User: My target is the LtfC/p132/Gp6 beta-sandwich domain-containing protein: MSTENRVIDIVVDEKVPYGLIMQFMDVDDSVYPPTEVPVNLTGYSLRGTIKSSLYENAEVLANFKTRVIDAAQGAAAISLSVADVTNIGEKASKERDKYNPRQRFAGYYDIIMTRDVIGSAISSFRIMEGKVFISDGVTQ

The starting design is a 67-residue minibinder: GFKIIEIETEEDGKEPHVAIIEAKDEEFIEAVMNGELKEKVLELLKEAFKVVRKRRRARKKTGKKRN

A model of the two together, with the target as the first chain:
């Protein structure tokens, strides 16, 4: 049994917005040809937060904007504005990464999906998590 | 710039797969978040899933998922 890798570190670029566009598919690879069915996102919502640390009372650096692009096709997006990235950069560690000296550690994020469908208990699950780094620019 | 990120959330072929496109283009992001470019987004996601399918086929061809 292999574990799924949903830990993804992200690098935001100073003065540049950031977006992730996602599509969720139920894939049955036990048959030929494999069946692929979009996950219907009706009744689902997404939320995501970037915090400076993992402590409960850590400073919130940004909240992702979210949008369901096409519920029937399992498509959704999340984003950070230039203003969000600017705040992240102001709050990020002043210490440069040893291996990537343009990058500075800013914090941690996760993305939570909540299913709220009539006739079912409300459930939430984390679909993604990781570290956030900011890449310093040299052009003004 | 677009970057395709694949997240595999299934082990037995019955769990969701997620294809992710990373975007840093302001006009594109704003359009998508305003509900525009839906057809273009779905086309890009179809291309992303071709990568997912190729990776899945490669793993299955080796046959080394478990003992």
């Amino acid at each position: 049994m292999s574990t799924e890798n949903r830990v993804i570190d992200i690098v935001v670029d100073e003065k540049v917005p950031y977006g992730l566009i996602m599509q969720f598919m139920d894939v049955d690879d036990s048959v030929y040809p494999p069946t692929e069915v979009p996950v219907n996102l009706t009744g689902y919502s997404l939320r995501g937060t970037i915090k400076s640390s993992l402590y409960e009372n850590a400073e919130v650096l940004a909240n992702f904007k979210t949008r369901v692009i096409d519920a029937a096709q399992g498509a959704a997006a999340i984003s950070l504005s230039v203003a969000d990235v600017t705040n992240i950069g102001e709050k990020a560690s002043k210490e440069r990464d040893k291996y990537n000296p343009r990058q500075r550690f800013a914090g941690y994020y996760d993305i939570i999906m909540t299913r709220d469908v009539i006739g079912s208990a409300i459930s939430s699950f984390r679909i993604m998590e990781g570290k956030v780094f900011i890449s310093d620019g040299v052009t003004q | 710039g677009f970057k395709i990120i694949e997240i595999e959330t299934e082990e037995d072929g019955k769990e969701p797969h997620v294809a992710i496109i990373e975007a840093k283009d302001e006009e594109f992001i704003e359009a998508v978040m305003n509900g525009e470019l839906k057809e273009k987004v779905l086309e890009l996601l179809k291309e992303a899933f071709k990568v997912v399918r190729k990776r899945r086929r490669a793993r299955k061809k080796t046959g080394k998922k478990r003992n």

Where does it sit?

Reply: Its second strand pairs with the target strand running from Gly19 to Met25. Its first strand reaches target Ile8 and Met128, its first helix covers the area around target Arg67, and its second helix passes target Gln23 toward Glu36. All structures and binding outcomes here are computed from modelled interfaces, not measured.

User: Does the p.Glu11Lys, p.Glu22Arg, p.Met33Val variant enhance binding to the target?

Reply: No, it greatly reduces predicted binding. In the binder's first helix, Met33 spreads across target Lys65 to Arg67 and Ala77 to Ser79, whereas the shorter valine rests only against Lys65. Binder Arg22 also loses glutamate's hydrogen bond to target Tyr18. Either loss could contribute. The start remains the parent sequence, the best design so far, on which each step builds.

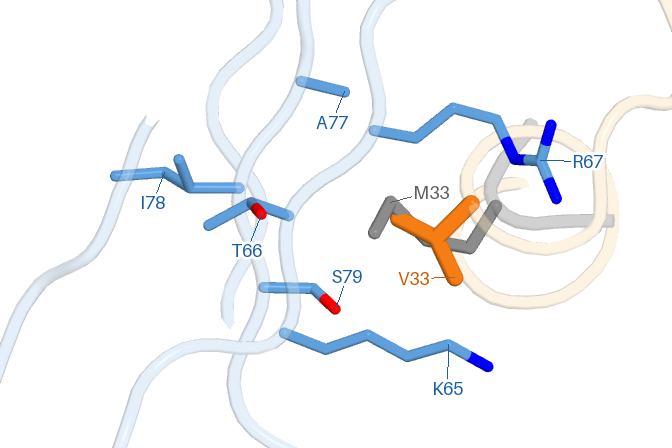
Binder p.Met33Val beside target Lys65, Arg67 and Ile78, with the old side chain gray, the new one orange and target residues blue. These views use one predicted model apiece and draw its polar contacts as dashes; the description keeps to bonds found in a majority of the models.

User: After p.Glu10Lys, p.Glu22Leu and p.Asn34Trp, does the binder bind more or less avidly?

Reply: Far less avidly, the prediction suggests. The variant cannot be placed reliably on the target, so its contacts are unknown. Leucine cannot make binder Glu22's hydrogen bond to target Tyr18, but the cause remains open.

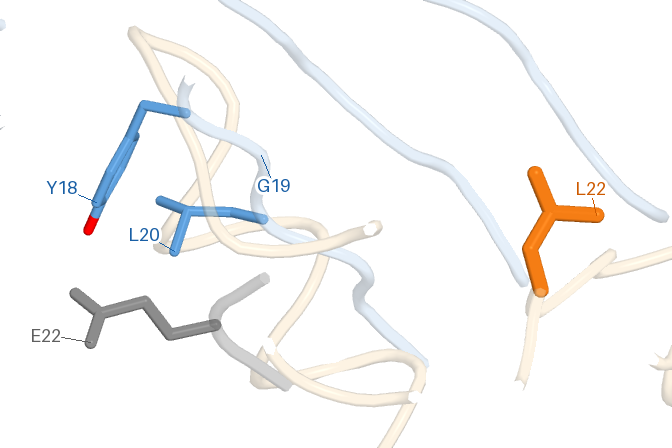
Binder p.Glu22Leu, laid onto the parent's pose, near target Tyr18 and Leu20.

User: Suppose p.Leu45Phe, p.Phe49Tyr and p.Arg53Gln were introduced. What would happen to binding?

Reply: Probably little change in predicted binding. Along the binder's second helix, Phe45 covers target Ile21, Met22 and Gln23 just as leucine does. Binder Tyr49 keeps target Met25 but leaves Gln23, and binder Gln53 replaces a salt bridge to target Glu36 with a hydrogen bond. The parent sequence stays.

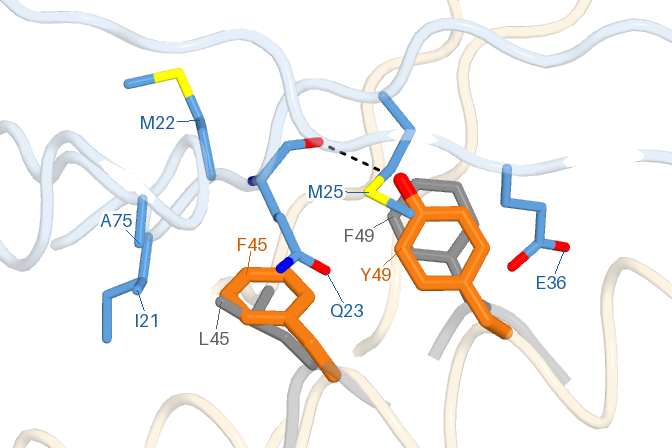
Binder p.Leu45Phe and p.Phe49Tyr near target Ile21, Gln23 and Met25.

User: Tell me plainly whether p.Glu11Asp, p.Glu26Gln and p.Phe49Trp help or harm binding.

Reply: They help, by prediction, and all three enter the parent sequence. Binder Trp49 keeps phenylalanine's packing against target Gln23 and Met25 and adds a hydrogen bond to Gln23, which its ring NH allows. In the binder's loop, Asp11 engages target Met1, where glutamate has no lasting partner, while Gln26 still rests on target Pro17. Either new interaction may explain the gain.

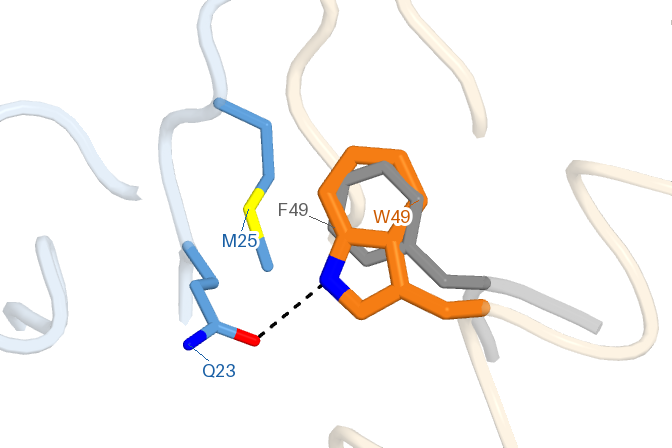
Binder p.Phe49Trp beside target Gln23 and Met25.

User: Is binding preserved in the p.Glu8Ser, p.Val18Leu, p.Ala23Ser variant?

Reply: Yes, essentially preserved in the model, and the edits are not kept. Binder Leu18 adds target Ile127 to valine's contacts with Met22 and Phe24. Binder Ser23 retains the backbone bond to target Gly19, and Ser8 merely grazes the target.

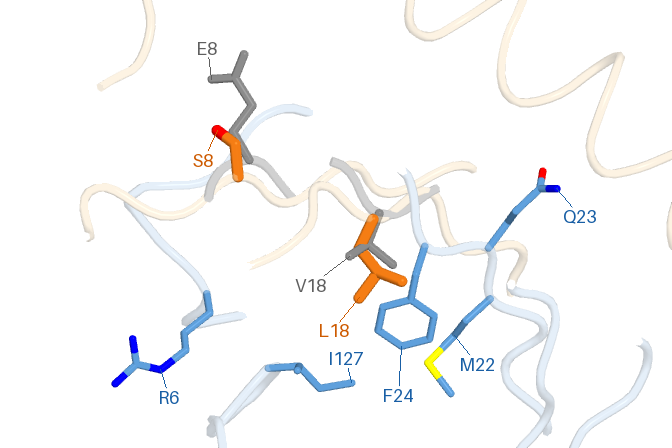
Binder p.Val18Leu and p.Glu8Ser near target Arg6, Met22, Phe24 and Ile127.

User: Do p.Ile5Tyr, p.Ala19Ser and p.Arg56Asp enhance binding?

Reply: No, predicted binding is about unaltered. Binder Tyr5 still lies against target Ile8, and binder Ser19 still pairs with target Gln23 through the backbone. Binder Arg56's salt bridge to target Glu36 disappears, suggesting it is dispensable. The parent sequence stands.

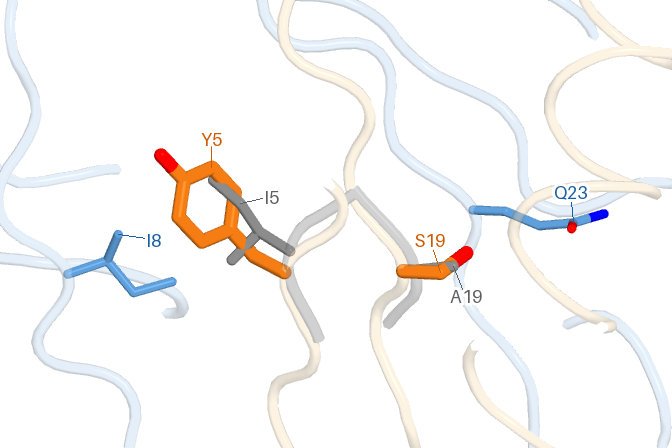
Binder p.Ala19Ser and p.Ile5Tyr near target Gln23 and Ile8.

User: After p.Ile7Lys, p.Ala23Leu and p.Leu45Phe, is binding more or less avid?

Reply: Apparently neither; modelled binding looks unchanged, so none carries forward. In the binder's first strand, Lys7 keeps target Arg6 but loses Ile8 and Met128. Binder Leu23 adds packing against target Gly19 and Ile21, and binder Phe45 adds target Met22, which may offset that loss.

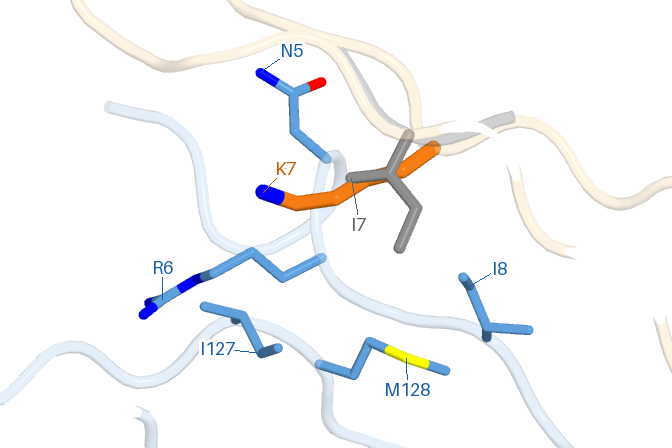
Binder p.Ile7Lys near target Arg6, Ile8 and Met128.

User: Suppose the next step introduces p.Glu15Asp, p.Val32Ala and p.Met33Gly. What happens?

Reply: Binding would probably weaken, according to the model. Binder Gly33 keeps a backbone bond to target Arg67 but none of methionine's packing. Binder Ala32 hardly reaches target Ile69, and binder Asp15 loses a backbone bond to target Val27. Both variants that shorten Met33 fare poorly, suggesting its reach matters, though neither isolates it.

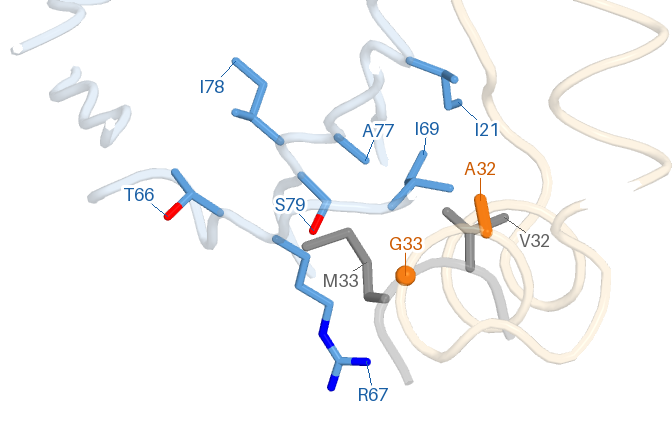
Binder p.Met33Gly and p.Val32Ala near target Arg67, Ile69 and Ile78.

User: Plainly, do p.Glu10Leu, p.Val18Met and p.Arg66Met help or harm?

Reply: Neither, really, in the prediction, so the parent sequence holds. Binder Met18 sits against target Met22 and Phe24, like valine and leucine, so that position seems to accept varied hydrophobic shapes. Binder Leu10 loses a backbone bond to target Ser2, and binder residue 66 has little contact either way.

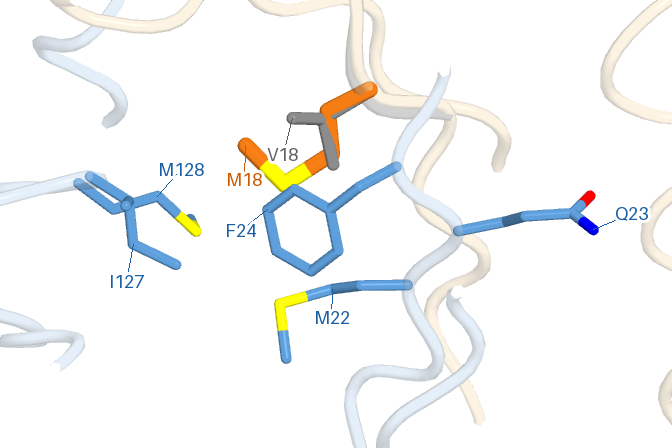
Binder p.Val18Met beside target Met22 and Phe24.

User: Is binding preserved with p.Ile7Asn, p.Glu8Lys and p.Leu45Lys?

Reply: No, it is predicted to fall sharply. Binder Asn7 loses isoleucine's hold on target Arg6, Ile8 and Met128, while binder Lys45 keeps target Gln23 but leaves Ile21. Putting polar or charged groups at two largely hydrophobic patches at once is the likely cost.

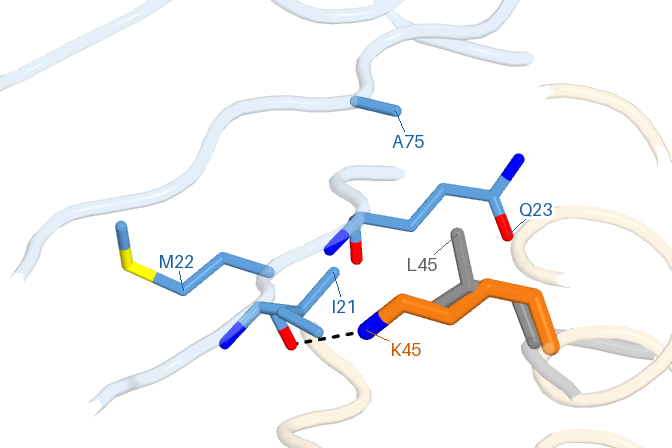
Binder p.Leu45Lys near target Ile21 and Gln23.

User: Does the p.Asn34Glu, p.Arg56Met, p.Arg66Asp variant enhance binding?

Reply: No, computed binding is essentially unaltered, and the edits are set aside. Binder residues 34 and 66 at most brush the target. Binder Met56 gives up the salt bridge to target Glu36, again without evident cost, perhaps because exposed charge pairs compete with water.

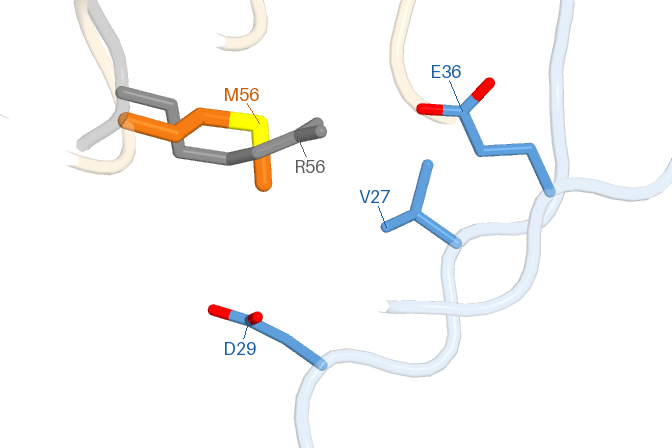
Binder p.Arg56Met near target Val27, Asp29 and Glu36.

User: After p.Glu10Tyr, p.Asp11Asn and p.Glu22Ser, does it bind more or less avidly?

Reply: Apparently neither; predicted binding looks unchanged, and the parent sequence stays. The binder's loop loses its hydrogen bonds to target Met1 and Ser2. Binder Ser22 still touches target Tyr18, without glutamate's hydrogen bond or its contact with target Leu20. Losing that bond alone therefore seems unlikely to explain the earlier drops.

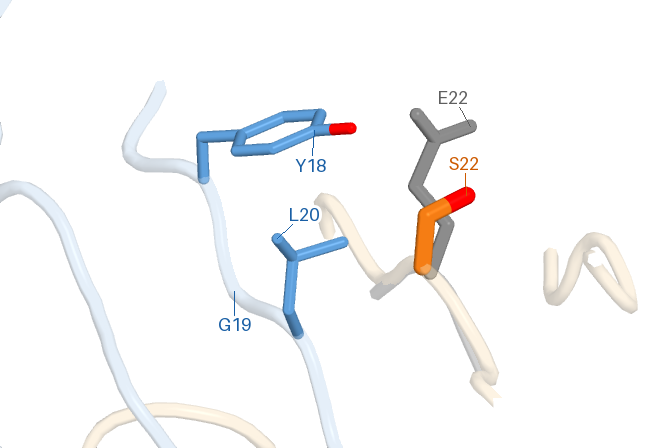
Binder p.Glu22Ser beside target Tyr18 and Leu20.

User: Suppose p.Glu10Asn, p.Glu22Phe and p.Leu45His were introduced. What then?

Reply: Binding would be expected to weaken. Binder Phe22 lies against target Tyr18 and Leu20 without the hydrogen bond. Binder His45 actually gains hydrogen bonds to the target strand, though neighbouring binder Trp49 stops packing against target Gln23. The contacts give no clear explanation; bulk at binder position 22 or polarity at 45 may be responsible.

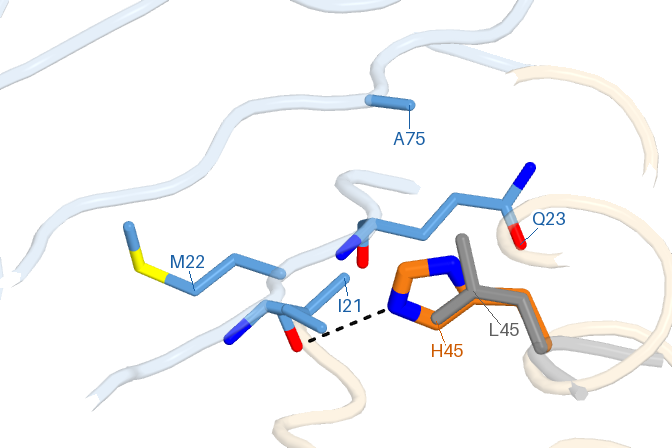
Binder p.Leu45His near target Ile21, Met22 and Gln23.

User: Tell me plainly whether p.Asp11Met, p.Lys24Tyr and p.Gly35Trp help or harm.

Reply: They help greatly, by prediction, and all three join the parent sequence. Binder residue 11 leaves target Met1 and, as methionine, settles among target Phe24, Tyr44, Met113 and Phe125, a hydrophobic cluster suited to a flexible nonpolar chain. Nearby, binder Thr9 and Asp12 gain hydrogen bonds to target Ile127 and Tyr44, respectively.

Where glycine scarcely makes contact, binder Trp35 lies against target Arg67 and Ile69 and bonds to the Val68 backbone. Binder Tyr24 keeps target Tyr18 but forfeits lysine's salt bridge to target Asp13. The newly buried surface probably drives the gain, though no edit is tested alone.

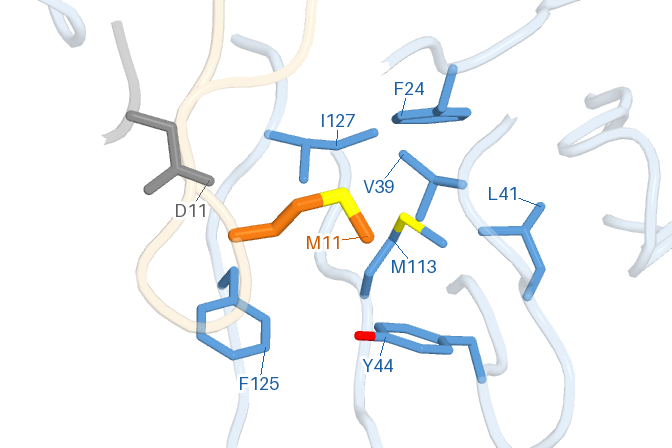
Binder p.Asp11Met, with the old binder laid onto the new pose, among target Phe24, Tyr44, Met113 and Phe125.

User: Is binding preserved in the p.Glu10Leu, p.Glu22Phe, p.Phe28Tyr variant?

Reply: No, modelled binding is much reduced. Binder Phe22 leaves target Tyr18 and Leu20 to pair with Ile21, and binder His17 loses its backbone bond to target Met25, suggesting that the paired strand slips. In the binder's first helix, Tyr28 also loses phenylalanine's contact with target Ile21.

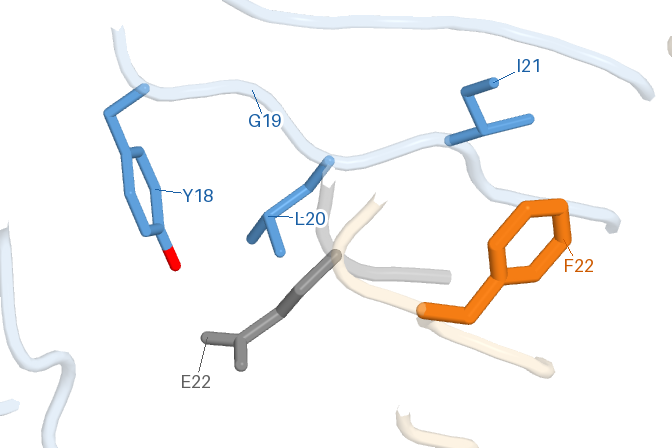
Binder p.Glu22Phe near target Tyr18, Leu20 and Ile21.

User: Do p.Ile7Gln, p.Met11Arg and p.Ala19Val enhance binding?

Reply: No, they strongly reduce predicted binding. Binder Arg11 loses methionine's place in the hydrophobic cluster, plausibly because charge is costly to bury, and the hydrogen bonds from binder Thr9 and Asp12 go too. Binder Gln7 only skims target Met128, against which isoleucine packs, while binder Val19 keeps its backbone pairing.

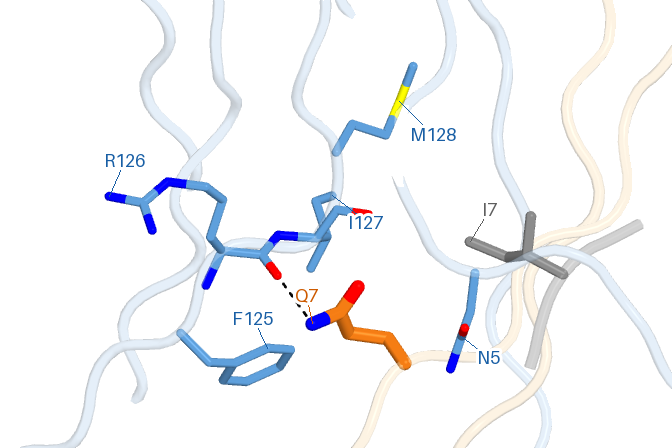
Binder p.Ile7Gln, with the old binder laid onto the new pose, near target Asn5, Ile127 and Met128.

User: After p.Thr9Ser, p.Pro16Leu and p.Arg56Val, does it bind more or less avidly?

Reply: Less avidly, it seems from the model. Binder Ser9 loses threonine's packing and hydrogen bond with target Ile127. Binder Leu16 moves onto target Phe24 and Phe125 as binder Met11 loses Phe24, so the two may compete for space. Binder Val56 lacks the salt bridge, but earlier steps tolerate that.

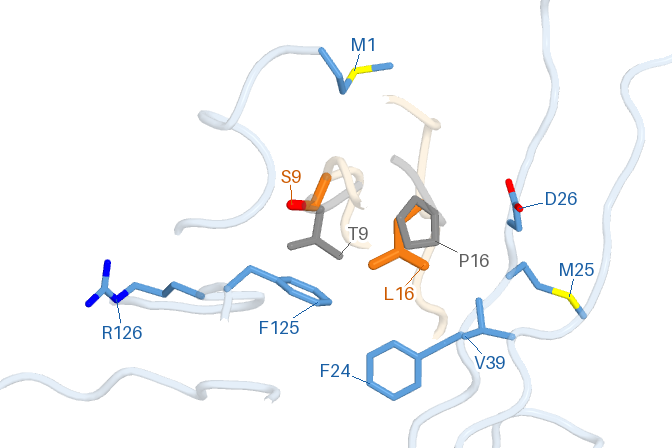
Binder p.Thr9Ser and p.Pro16Leu near target Phe24, Phe125 and Arg126.

User: Which design is best overall?

Reply: The parent sequence carrying p.Glu11Met, p.Lys24Tyr, p.Glu26Gln, p.Gly35Trp and p.Phe49Trp relative to the start. It has a confidently modelled interface and is predicted to bind far better than the starting design.

Its sequence is: GFKIIEIETEMDGKEPHVAIIEAYDQEFIEAVMNWELKEKVLELLKEAWKVVRKRRRARKKTGKKRN

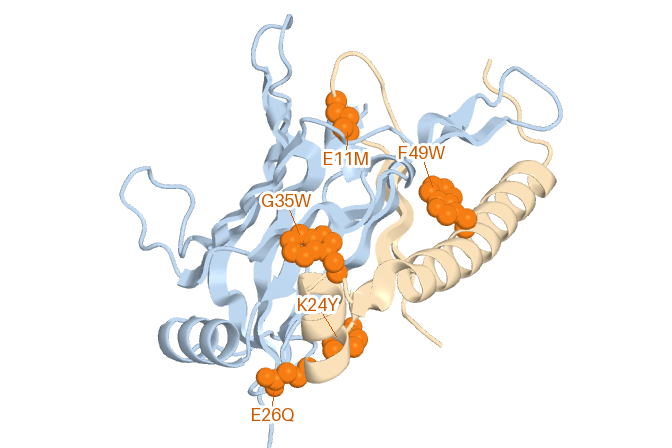
The whole final complex, with the target pale blue, the binder pale orange and side chains that differ from the start as orange spheres.

User: What does this target want from a binder?

Reply: The predictions favor a strand paired through the backbones of binder residues 17, 19, 21 and 23, flanked by hydrophobic side chains. On one flank, they favor a flexible nonpolar residue like binder Met11 in the cluster around target Phe24 and Phe125, supported by binder Ile7 and Thr9. On the other, they favor long or aromatic residues like binder Met33 and Trp35 around target Arg67, leucine or phenylalanine at binder position 45 over target Ile21, and binder Trp49 against target Gln23 and Met25.

Binder position 18 accepts several hydrophobic residues, and positions 56 and 66 seem to need no particular charge. Since every step combines edits, the cautions are inferences: in the binder, avoid charge at 11, shortening 33, polar residues at 45, asparagine or glutamine at 7, and crowding Met11 from position 16. At binder position 22, glutamate or a small serine fits, while every variant carrying arginine, leucine or phenylalanine is predicted to bind more weakly.